Q: The target is a cyclin N-terminal domain-containing protein from Rhizopus: MPLISWSKDTLHSHQMSLLIQRSVKMIESLWLPYTTTTKIISTSSYIHELLKRSKTTCSVFQLALYYLFHNRKRIQQAVKTTMNPYIKCGRRMFLASLMIASKYLNDKTFKNKVWAEITLLKVQEINQIETCFLKLINYDIYVNPIIFEKWSQLLCGQPTVHCFPIIGIKRSSVQEHHPTKKLRPVQLNP

The starting minibinder is: NEEEIEDIADGIFEFMDQGQMPSLKQMKDMVEIEFGPEITEKEIVRYLIRALKLLIKKLKKLIKKTKNPKKRKKYIRMLKHAKKMLKKAKKEA

Predicted complex (target, then binder):
Amino acid sequence: MPLISWSKDTLHSHQMSLLIQRSVKMIESLWLPYTTTTKIISTSSYIHELLKRSKTTCSVFQLALYYLFHNRKRIQQAVKTTMNPYIKCGRRMFLASLMIASKYLNDKTFKNKVWAEITLLKVQEINQIETCFLKLINYDIYVNPIIFEKWSQLLCGQPTVHCFPIIGIKRSSVQEHHPTKKLRPVQLNP
Amino acid sequence: NEEEIEDIADGIFEFMDQGQMPSLKQMKDMVEIEFGPEITEKEIVRYLIRALKLLIKKLKKLIKKTKNPKKRKKYIRMLKHAKKMLKKAKKEA
């Protein structure tokens, strides 16, 4: 880490690090045990790289985690009983949650082909995991803004000062989120 | 109702297991998140008391079963915090 850039952003950097740490714990807890798949990178590295490539905002990340938390009993039961390999994969289900949260909060969003490019997955697989996760959460994508504010505060451990994402307040988005750079060779293998 | 109370107790447990000791306000927020925004302050306190009693019962059982001294010390700290919060919640009732 460069030494020269962190003094001004220390609080924000701490909040993001805490969110990633909590997301790792949540995903690994809900999807225990991780089975036979070879994991080239850690869950923490996967989440960090995914958030970076998708240019995910703090609000979208927090909502994606809310979908996992709110439906945790359904997810835990489904993971134990399902024959569906997508449901058994926490990385794929987190990706789906992130996609759905992005589409809920943003006026202009990535099409699924763009998500496929970001993740190095086939578009068909992206479509399948999205549908799979929607069914898993019973299509319950709405969250009350008061509840989301309390959720955001719980996740960050701080009352209000640098926690902003308020569900239901749409930012003006005149530009589409479109990856203009060549995809990196590092494979996100969910 | 009983499933939701258990869910709240489990949520508080997981929060503490991750190394955080939630404040009374944070625990009330967890109740409101579980039941939705229409829940009243009186109901929040009542449900939190029930969840904390359940959590304390589960922690006492877990402490008796846990052989690892490090884990047992952790659970004892969690139990002390849950008892403190139960006392505070009862004062608000």
């Amino acid at each position: 880490m460069p030494l020269i850039s962190w003094s001004k952003d220390t609080l924000h950097s701490h909040q993001m690090s805490l969110l990633i740490q909590r997301s790792v714990k949540m995903i690994e807890s809900l999807w225990l045990p991780y089975t036979t798949t070879t994991k080239i990178i850690s869950t923490s590295s996967y989440i960090h790289e995914l958030l970076k490539r998708s240019k995910t905002t703090c609000s979208v990340f927090q909502l994606a985690l809310y979908y996992l938390f709110h439906n945790r009993k359904r997810i835990q039961q489904a993971v134990k009983t399902t024959m569906n390999p997508y449901i058994k994969c926490g990385r794929r289900m987190f990706l789906a949650s992130l996609m759905i949260a992005s589409k809920y909060l943003n006026d202009k969003t990535f099409k699924n082909k763009v998500w496929a490019e970001i993740t190095l997955l086939k578009v068909q697989e992206i479509n399948q995991i999205e549908t799979c996760f929607l069914k898993l959460i019973n299509y319950d994508i709405y969250v009350n803004p008061i509840i989301f504010e309390k959720w955001s505060q719980l996740l960050c451990g701080q009352p209000t000062v640098h926690c902003f994402p308020i569900i239901g307040i749409k930012r003006s988005s005149v530009q589409e989120h479109h990856p203009t750079k060549k995809l990196r060779p590092v494979q996100l293998n969910p | 109702n009983e499933e939701e109370i258990e869910d709240i107790a489990d949520g508080i447990f997981e929060f503490m297991d991750q190394g955080q000791m939630p404040s009374l306000k944070q625990m009330k927020d967890m109740v409101e998140i579980e039941f939705g925004p229409e829940i009243t302050e009186k109901e929040i306190v009542r449900y939190l008391i029930r969840a904390l009693k359940l959590l304390i019962k589960k922690l006492k059982k877990l402490i008796k079963k846990t052989k690892n001294p490090k884990k047992r010390k952790k659970y004892i700290r969690m139990l002390k915090h849950a008892k403190k919060m139960l006392k505070k919640a009862k004062k608000e009732a």

A: Every structure and effect on binding here is a computed prediction, not a measurement.

Q: Do Q to L at position 26, E to Q at 32 and G to M at 36 make this a weaker binder?

A: Yes, much weaker by prediction, with no reliable bound arrangement. In the parent sequence, Q26 rests on the target's L154 and E32 forms a salt bridge with its K150. Glutamine cannot supply that charge, though any of the changes could be responsible.

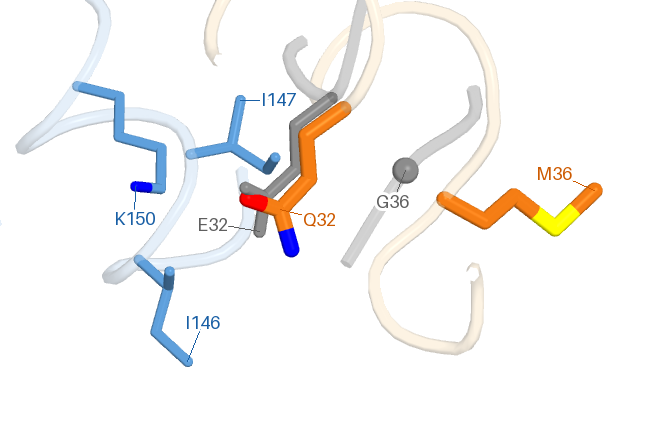
E to Q at 32 and G to M at 36 are overlaid on the parent's pose, with old side chains gray, new ones orange, and target I146, I147 and K150 blue. Here and below, any dashes link polar atoms that lie close in one sampled model; the text follows the consensus of the predictions, so the two can differ.

Q: Does binding get worse or better with F to Q at position 15, E to W at 32 and P to V at 37?

A: Far worse, most likely, and again the model cannot place the binder. The variant replaces residues that contact the target's R22, K150, N144 and I147. Both variants so far remove the binder's charge at 32, but neither isolates it.

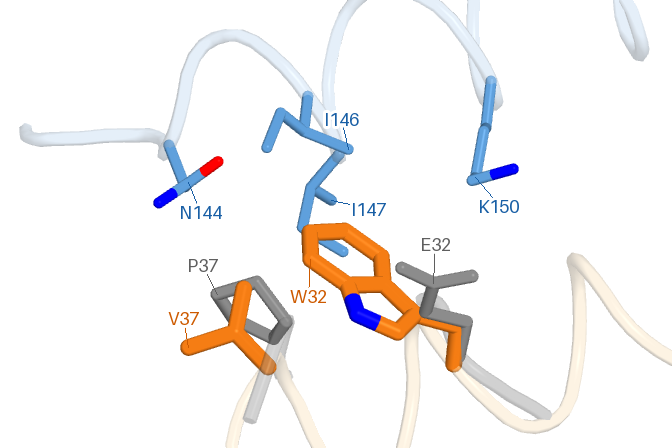
E to W at 32 and P to V at 37 are overlaid on the parent's pose near target N144, I147 and K150.

Q: How do E to F at position 14, Q to M at 20 and I to V at 33 alter the interaction?

A: The predicted interaction is enhanced, and this becomes the parent sequence. Binder E14 had no stable partner, whereas phenylalanine lies against the target's K25, M26 and F69, plausibly burying greasy surface. Methionine trades a hydrogen bond to target R22 for contact with G157, and valine keeps I147, K150 and W151 but lets go of F69. The changes share the credit.

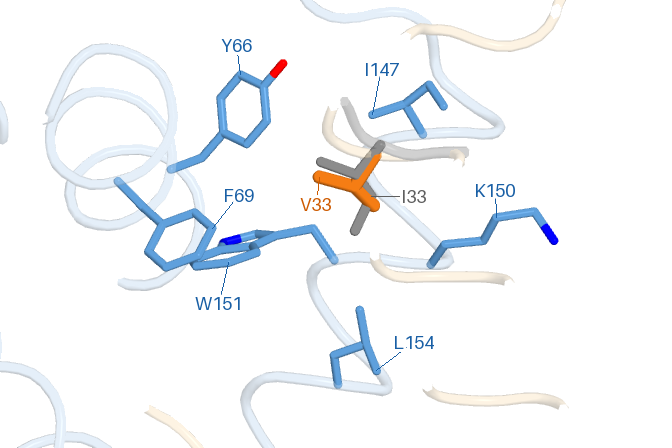
I to V at 33 is shown with target F69, I147, K150 and W151.

Q: Assess whether F to E at position 14, Q to M at 18 and M to L at 30 damage binding.

A: They do; predicted binding suffers. Glutamate gains a salt bridge to target R72 but gives up the ring's contacts. Methionine keeps glutamine's partners and leucine adds target F69, so the lost ring is the likeliest cause.

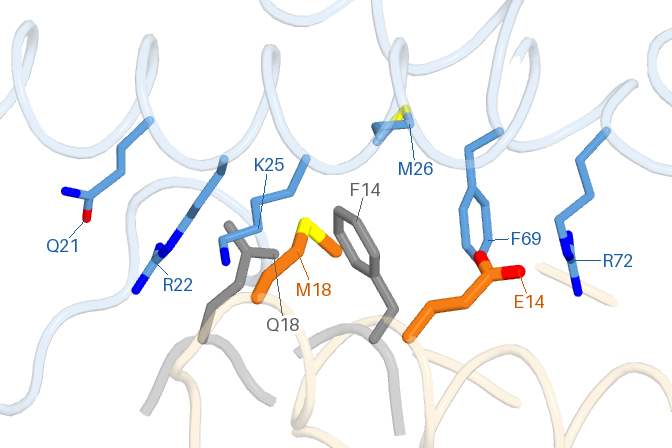
F to E at 14 and Q to M at 18 are shown with target R22, K25, M26, F69 and R72.

Q: Does D to A at position 29 weaken the binder?

A: Yes, greatly, in the model. On the binder's second helix, aspartate pairs with the target's K150 and touches L154. Alanine still meets K150 but loses the salt bridge and L154, apparently offering nothing in exchange.

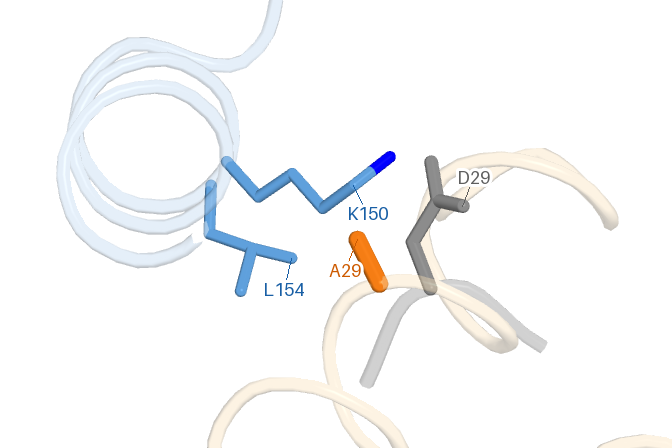
D to A at 29 is shown with target K150 and L154.

Q: Is binding worse or better with D to Q at position 7, F to Y at 15 and R to E at 77?

A: Much worse, most likely. Glutamine loses the salt bridge to target K73. Tyrosine hydrogen-bonds to the backbone of target L154 but leaves F69 and W151, perhaps because its hydroxyl suits that aromatic patch poorly. Binder position 77 has no lasting contact either way.

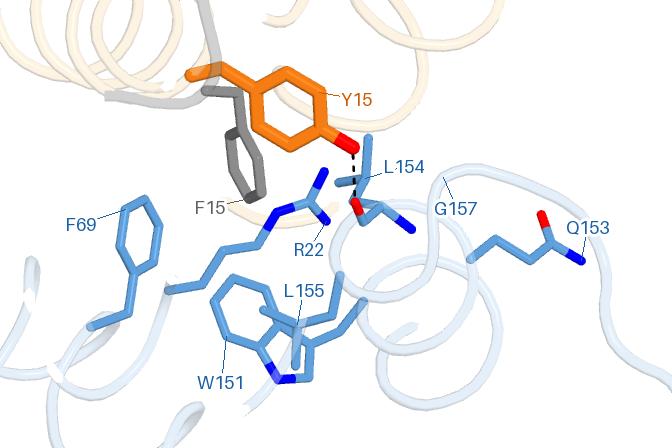
F to Y at 15 is shown with target F69, W151 and L154.

Q: State how E to I at position 6, F to Y at 14 and Q to H at 18 alter the interaction.

A: The predicted interaction is sharply diminished. Tyrosine bonds to the backbone of target R22 while abandoning M26 and F69, suggesting that a polar tip draws the ring off its hydrophobic seat. Histidine loses target R22, and isoleucine loses a glancing contact with K73.

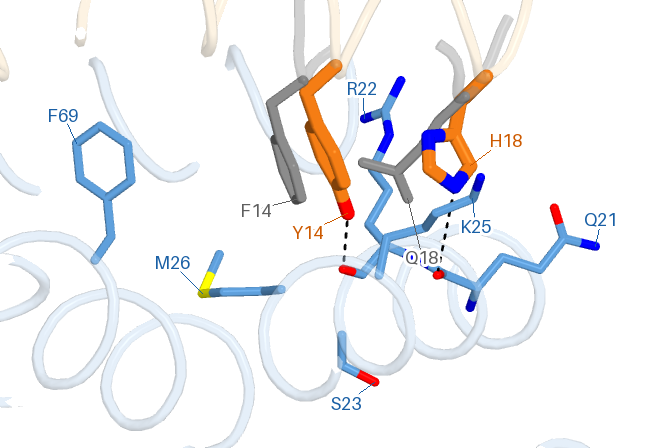
F to Y at 14 and Q to H at 18 are shown with target R22, K25, M26 and F69.

Q: Do G to V at position 19, Q to H at 26 and E to D at 34 damage binding?

A: They do; computed binding suffers badly. Yet histidine keeps target L154, aspartate keeps the salt bridge to R72, and valine reaches R22. The binder's F15 loses target W151, but the contacts do not clearly explain so large a drop.

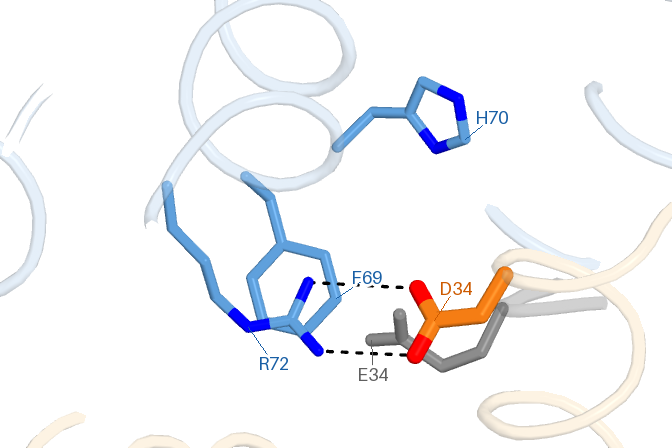
E to D at 34 is shown with target F69, H70 and R72.

Q: Is the binder weaker with G to E at position 11, Q to W at 18 and Q to V at 26?

A: Yes, predicted to be far weaker, with no dependable placement. The binder's G11 sits close to target F69 and R72, and its Q18 against R22 and K25, so larger side chains may crowd them. Valine also replaces a contact partner of target L154.

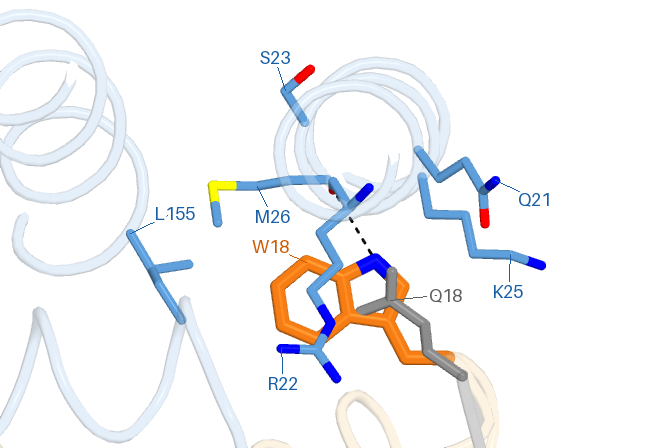
Q to W at 18 is shown with target R22, K25 and M26.

Q: Does binding get worse or better with D to L at position 29?

A: Better, most likely, and this is the new parent sequence. Leucine forfeits the salt bridge but covers the target's K150, Q153 and L154. Given the alanine result, enough nonpolar bulk seems able to outweigh the lost charge. Elsewhere, binder D10 now pairs with target R72, and binder F14 reaches target L30.

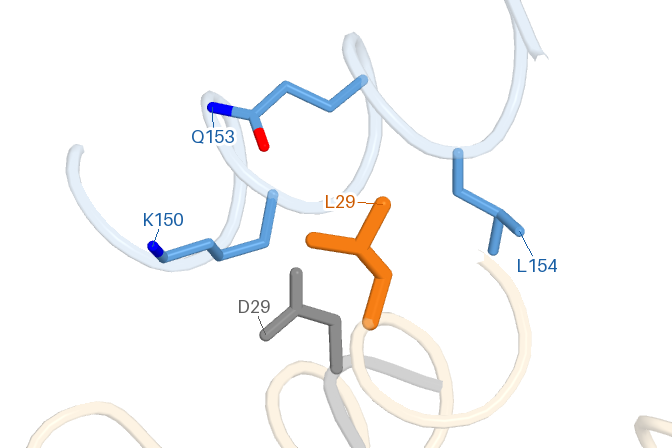
D to L at 29 is shown with target K150, Q153 and L154.

Q: How do D to E at position 7, F to P at 14 and G to L at 36 alter the interaction?

A: It is severely diminished in the prediction, which finds no convincing complex. Proline removes the ring lying on target M26, L30, F69 and R72, and may kink the binder's first helix. The other changes, beside target K73 and I147, could also contribute.

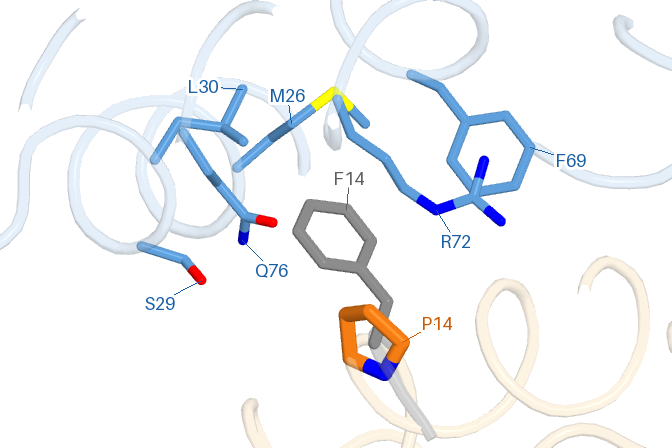
F to P at 14 is overlaid on the parent's pose near target M26, L30, F69 and R72.

Q: Assess whether D to Y at position 10, F to Y at 14 and F to L at 15 damage binding.

A: They do; modelled binding falls steeply. Binder position 10 loses its salt bridge to target R72, position 14 loses target M26 and R72, and leucine only grazes L154 where phenylalanine met F69 and W151. Polar and hydrophobic contacts erode together.

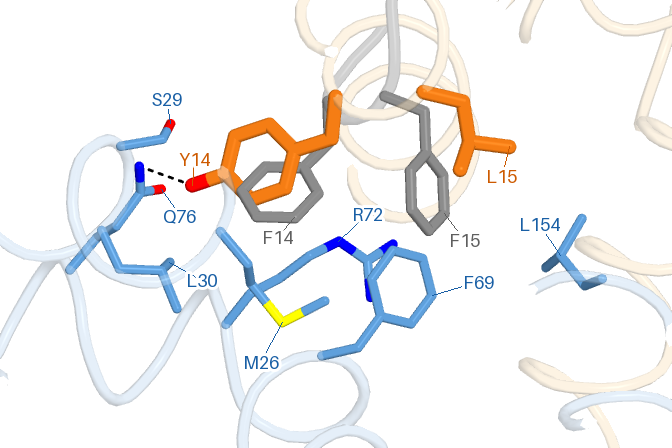
F to Y at 14 and F to L at 15 are shown with target M26, L30, F69, R72 and L154.

Q: Does Q to K at position 18 make this a weaker binder?

A: Yes, weaker by prediction. Lysine keeps the target's K25 and S29 and even adds a backbone hydrogen bond to K25. However, it brings positive charge near the target's R22 and K25, which may be the cost, and binder F14 slips off target R72.

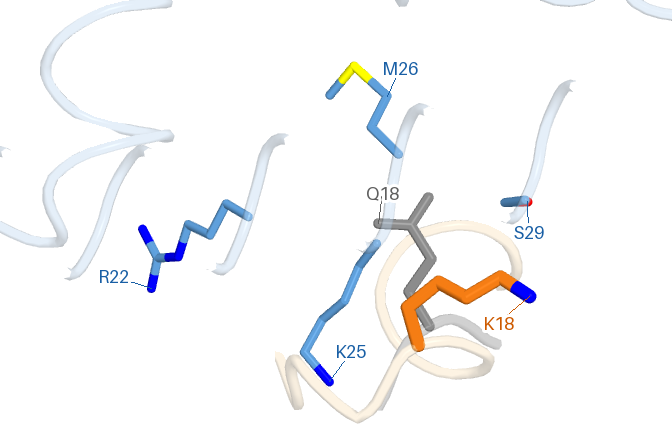
Q to K at 18 is shown with target R22, K25 and S29.

Q: Is binding worse or better with F to P at position 14, M to G at 20 and S to N at 23?

A: Far worse, most likely, with no trustworthy docking. Proline again removes the ring and probably strains the helix, while glycine drops the side chain that met target R22. Binder S23 had no consistent contact to lose.

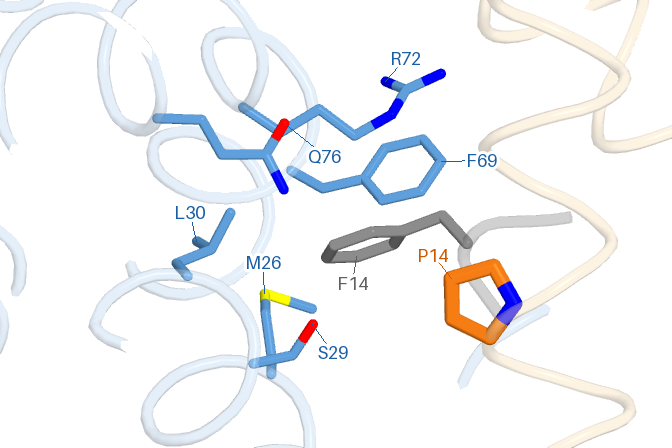
F to P at 14 is shown with target M26, L30, F69 and R72.

Q: State how P to L at position 22, M to A at 30 and A to S at 82 alter the interaction.

A: The computed interaction is enhanced, and all three enter the parent sequence. Leucine newly brushes target L154, alanine touches it less than methionine did, and serine makes no stable contact. Binder E34 gains target F69, but these small shifts leave the improvement largely unexplained.

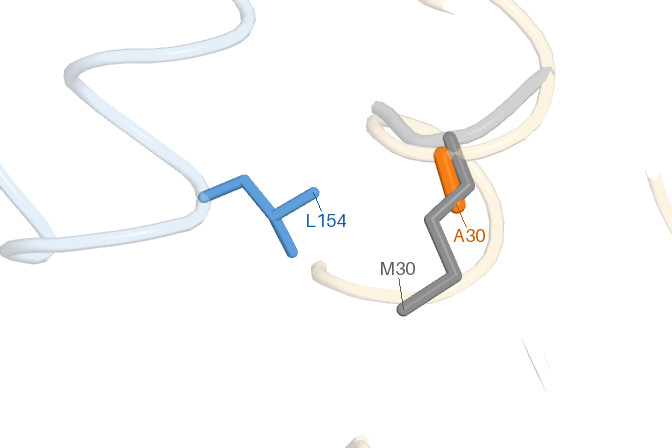
M to A at 30 is shown with target L154.

Q: Does L to E at position 29 damage binding?

A: It does; predicted binding suffers. Glutamate keeps only target Q153, losing K150 and L154 and forming no salt bridge. Being near a lysine apparently does not guarantee an acid a partner.

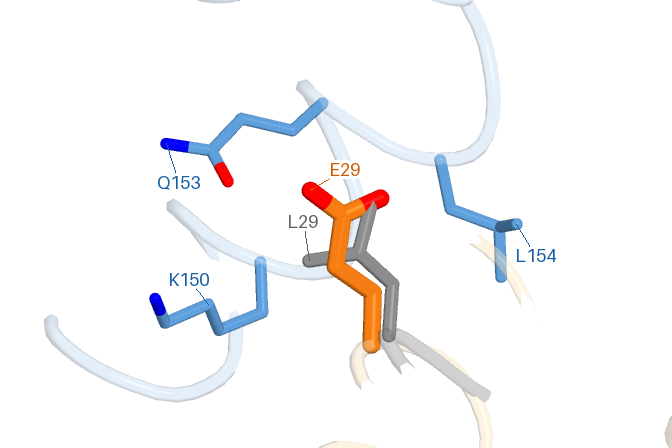
L to E at 29 is shown with target K150, Q153 and L154.

Q: Do Q to N at position 18, L to D at 29 and V to I at 33 weaken the binder?

A: Yes, in the model. Aspartate restores the salt bridge to target K150 but loses Q153 and L154. The shorter asparagine loses target S29, while isoleucine adds I147. This fits leucine's earlier advantage, without isolating it.

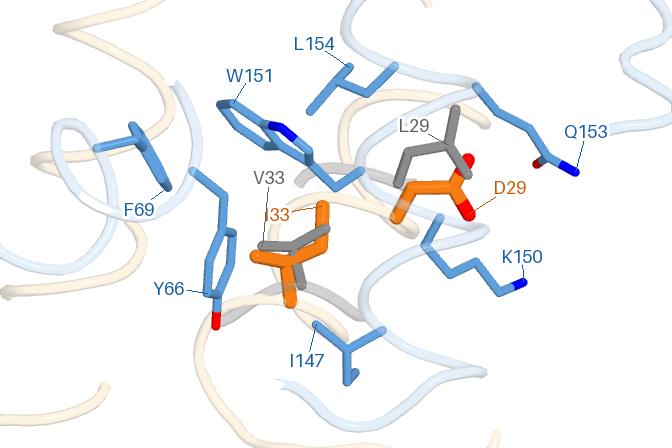
V to I at 33 and L to D at 29 are shown with target I147, K150, W151, Q153 and L154.

Q: Does binding get worse or better with F to N at position 14?

A: Worse, most likely. Asparagine only skims target R72 and leaves M26, L30 and F69 behind. As a lone change, it is the clearest sign that this patch favors a large nonpolar side chain.

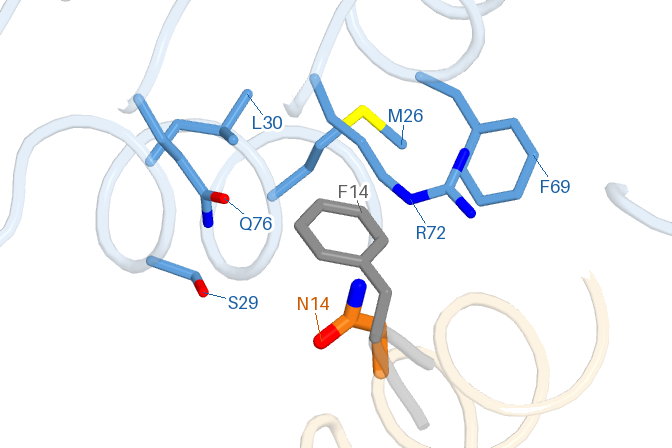
F to N at 14 is shown with target M26, L30, F69 and R72.

Q: Which design is best overall?

A: The current parent sequence, which has a confidently modelled interface and is predicted to bind far better than the start: NEEEIEDIADGIFFFMDQGMMLSLKQMKLAVEVEFGPEITEKEIVRYLIRALKLLIKKLKKLIKKTKNPKKRKKYIRMLKHSKKMLKKAKKEA

It carries E to F at position 14, Q to M at 20, P to L at 22, D to L at 29, M to A at 30, I to V at 33 and A to S at 82.

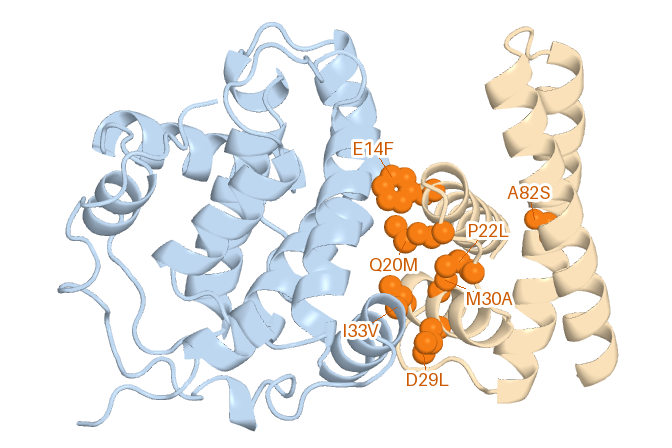
The final complex shows the target in pale blue, the binder in pale orange and side chains that differ from the start as orange spheres.

Q: What does this target want from a binder?

A: The predictions favor a hydrophobic center spread across two binder helices. The first offers F14 to the target's M26, L30 and F69, and F15 to its F69, W151 and L154. The second offers L29 to the target's K150, Q153 and L154, and V33 to its K150 and W151.

Around that center, they favor acids facing basic residues: binder D7 with target K73, D10 and E34 with R72, and E32 with K150, although none is tested alone. Neutral binder Q18 suits the target's K25 and S29.

Single changes argue against asparagine at binder position 14, lysine at 18, and alanine or an acid at 29. Combined changes suggest also avoiding proline at 14, tyrosine at 14 or 15, and bulk in place of the glycines at 11, 19 and 36.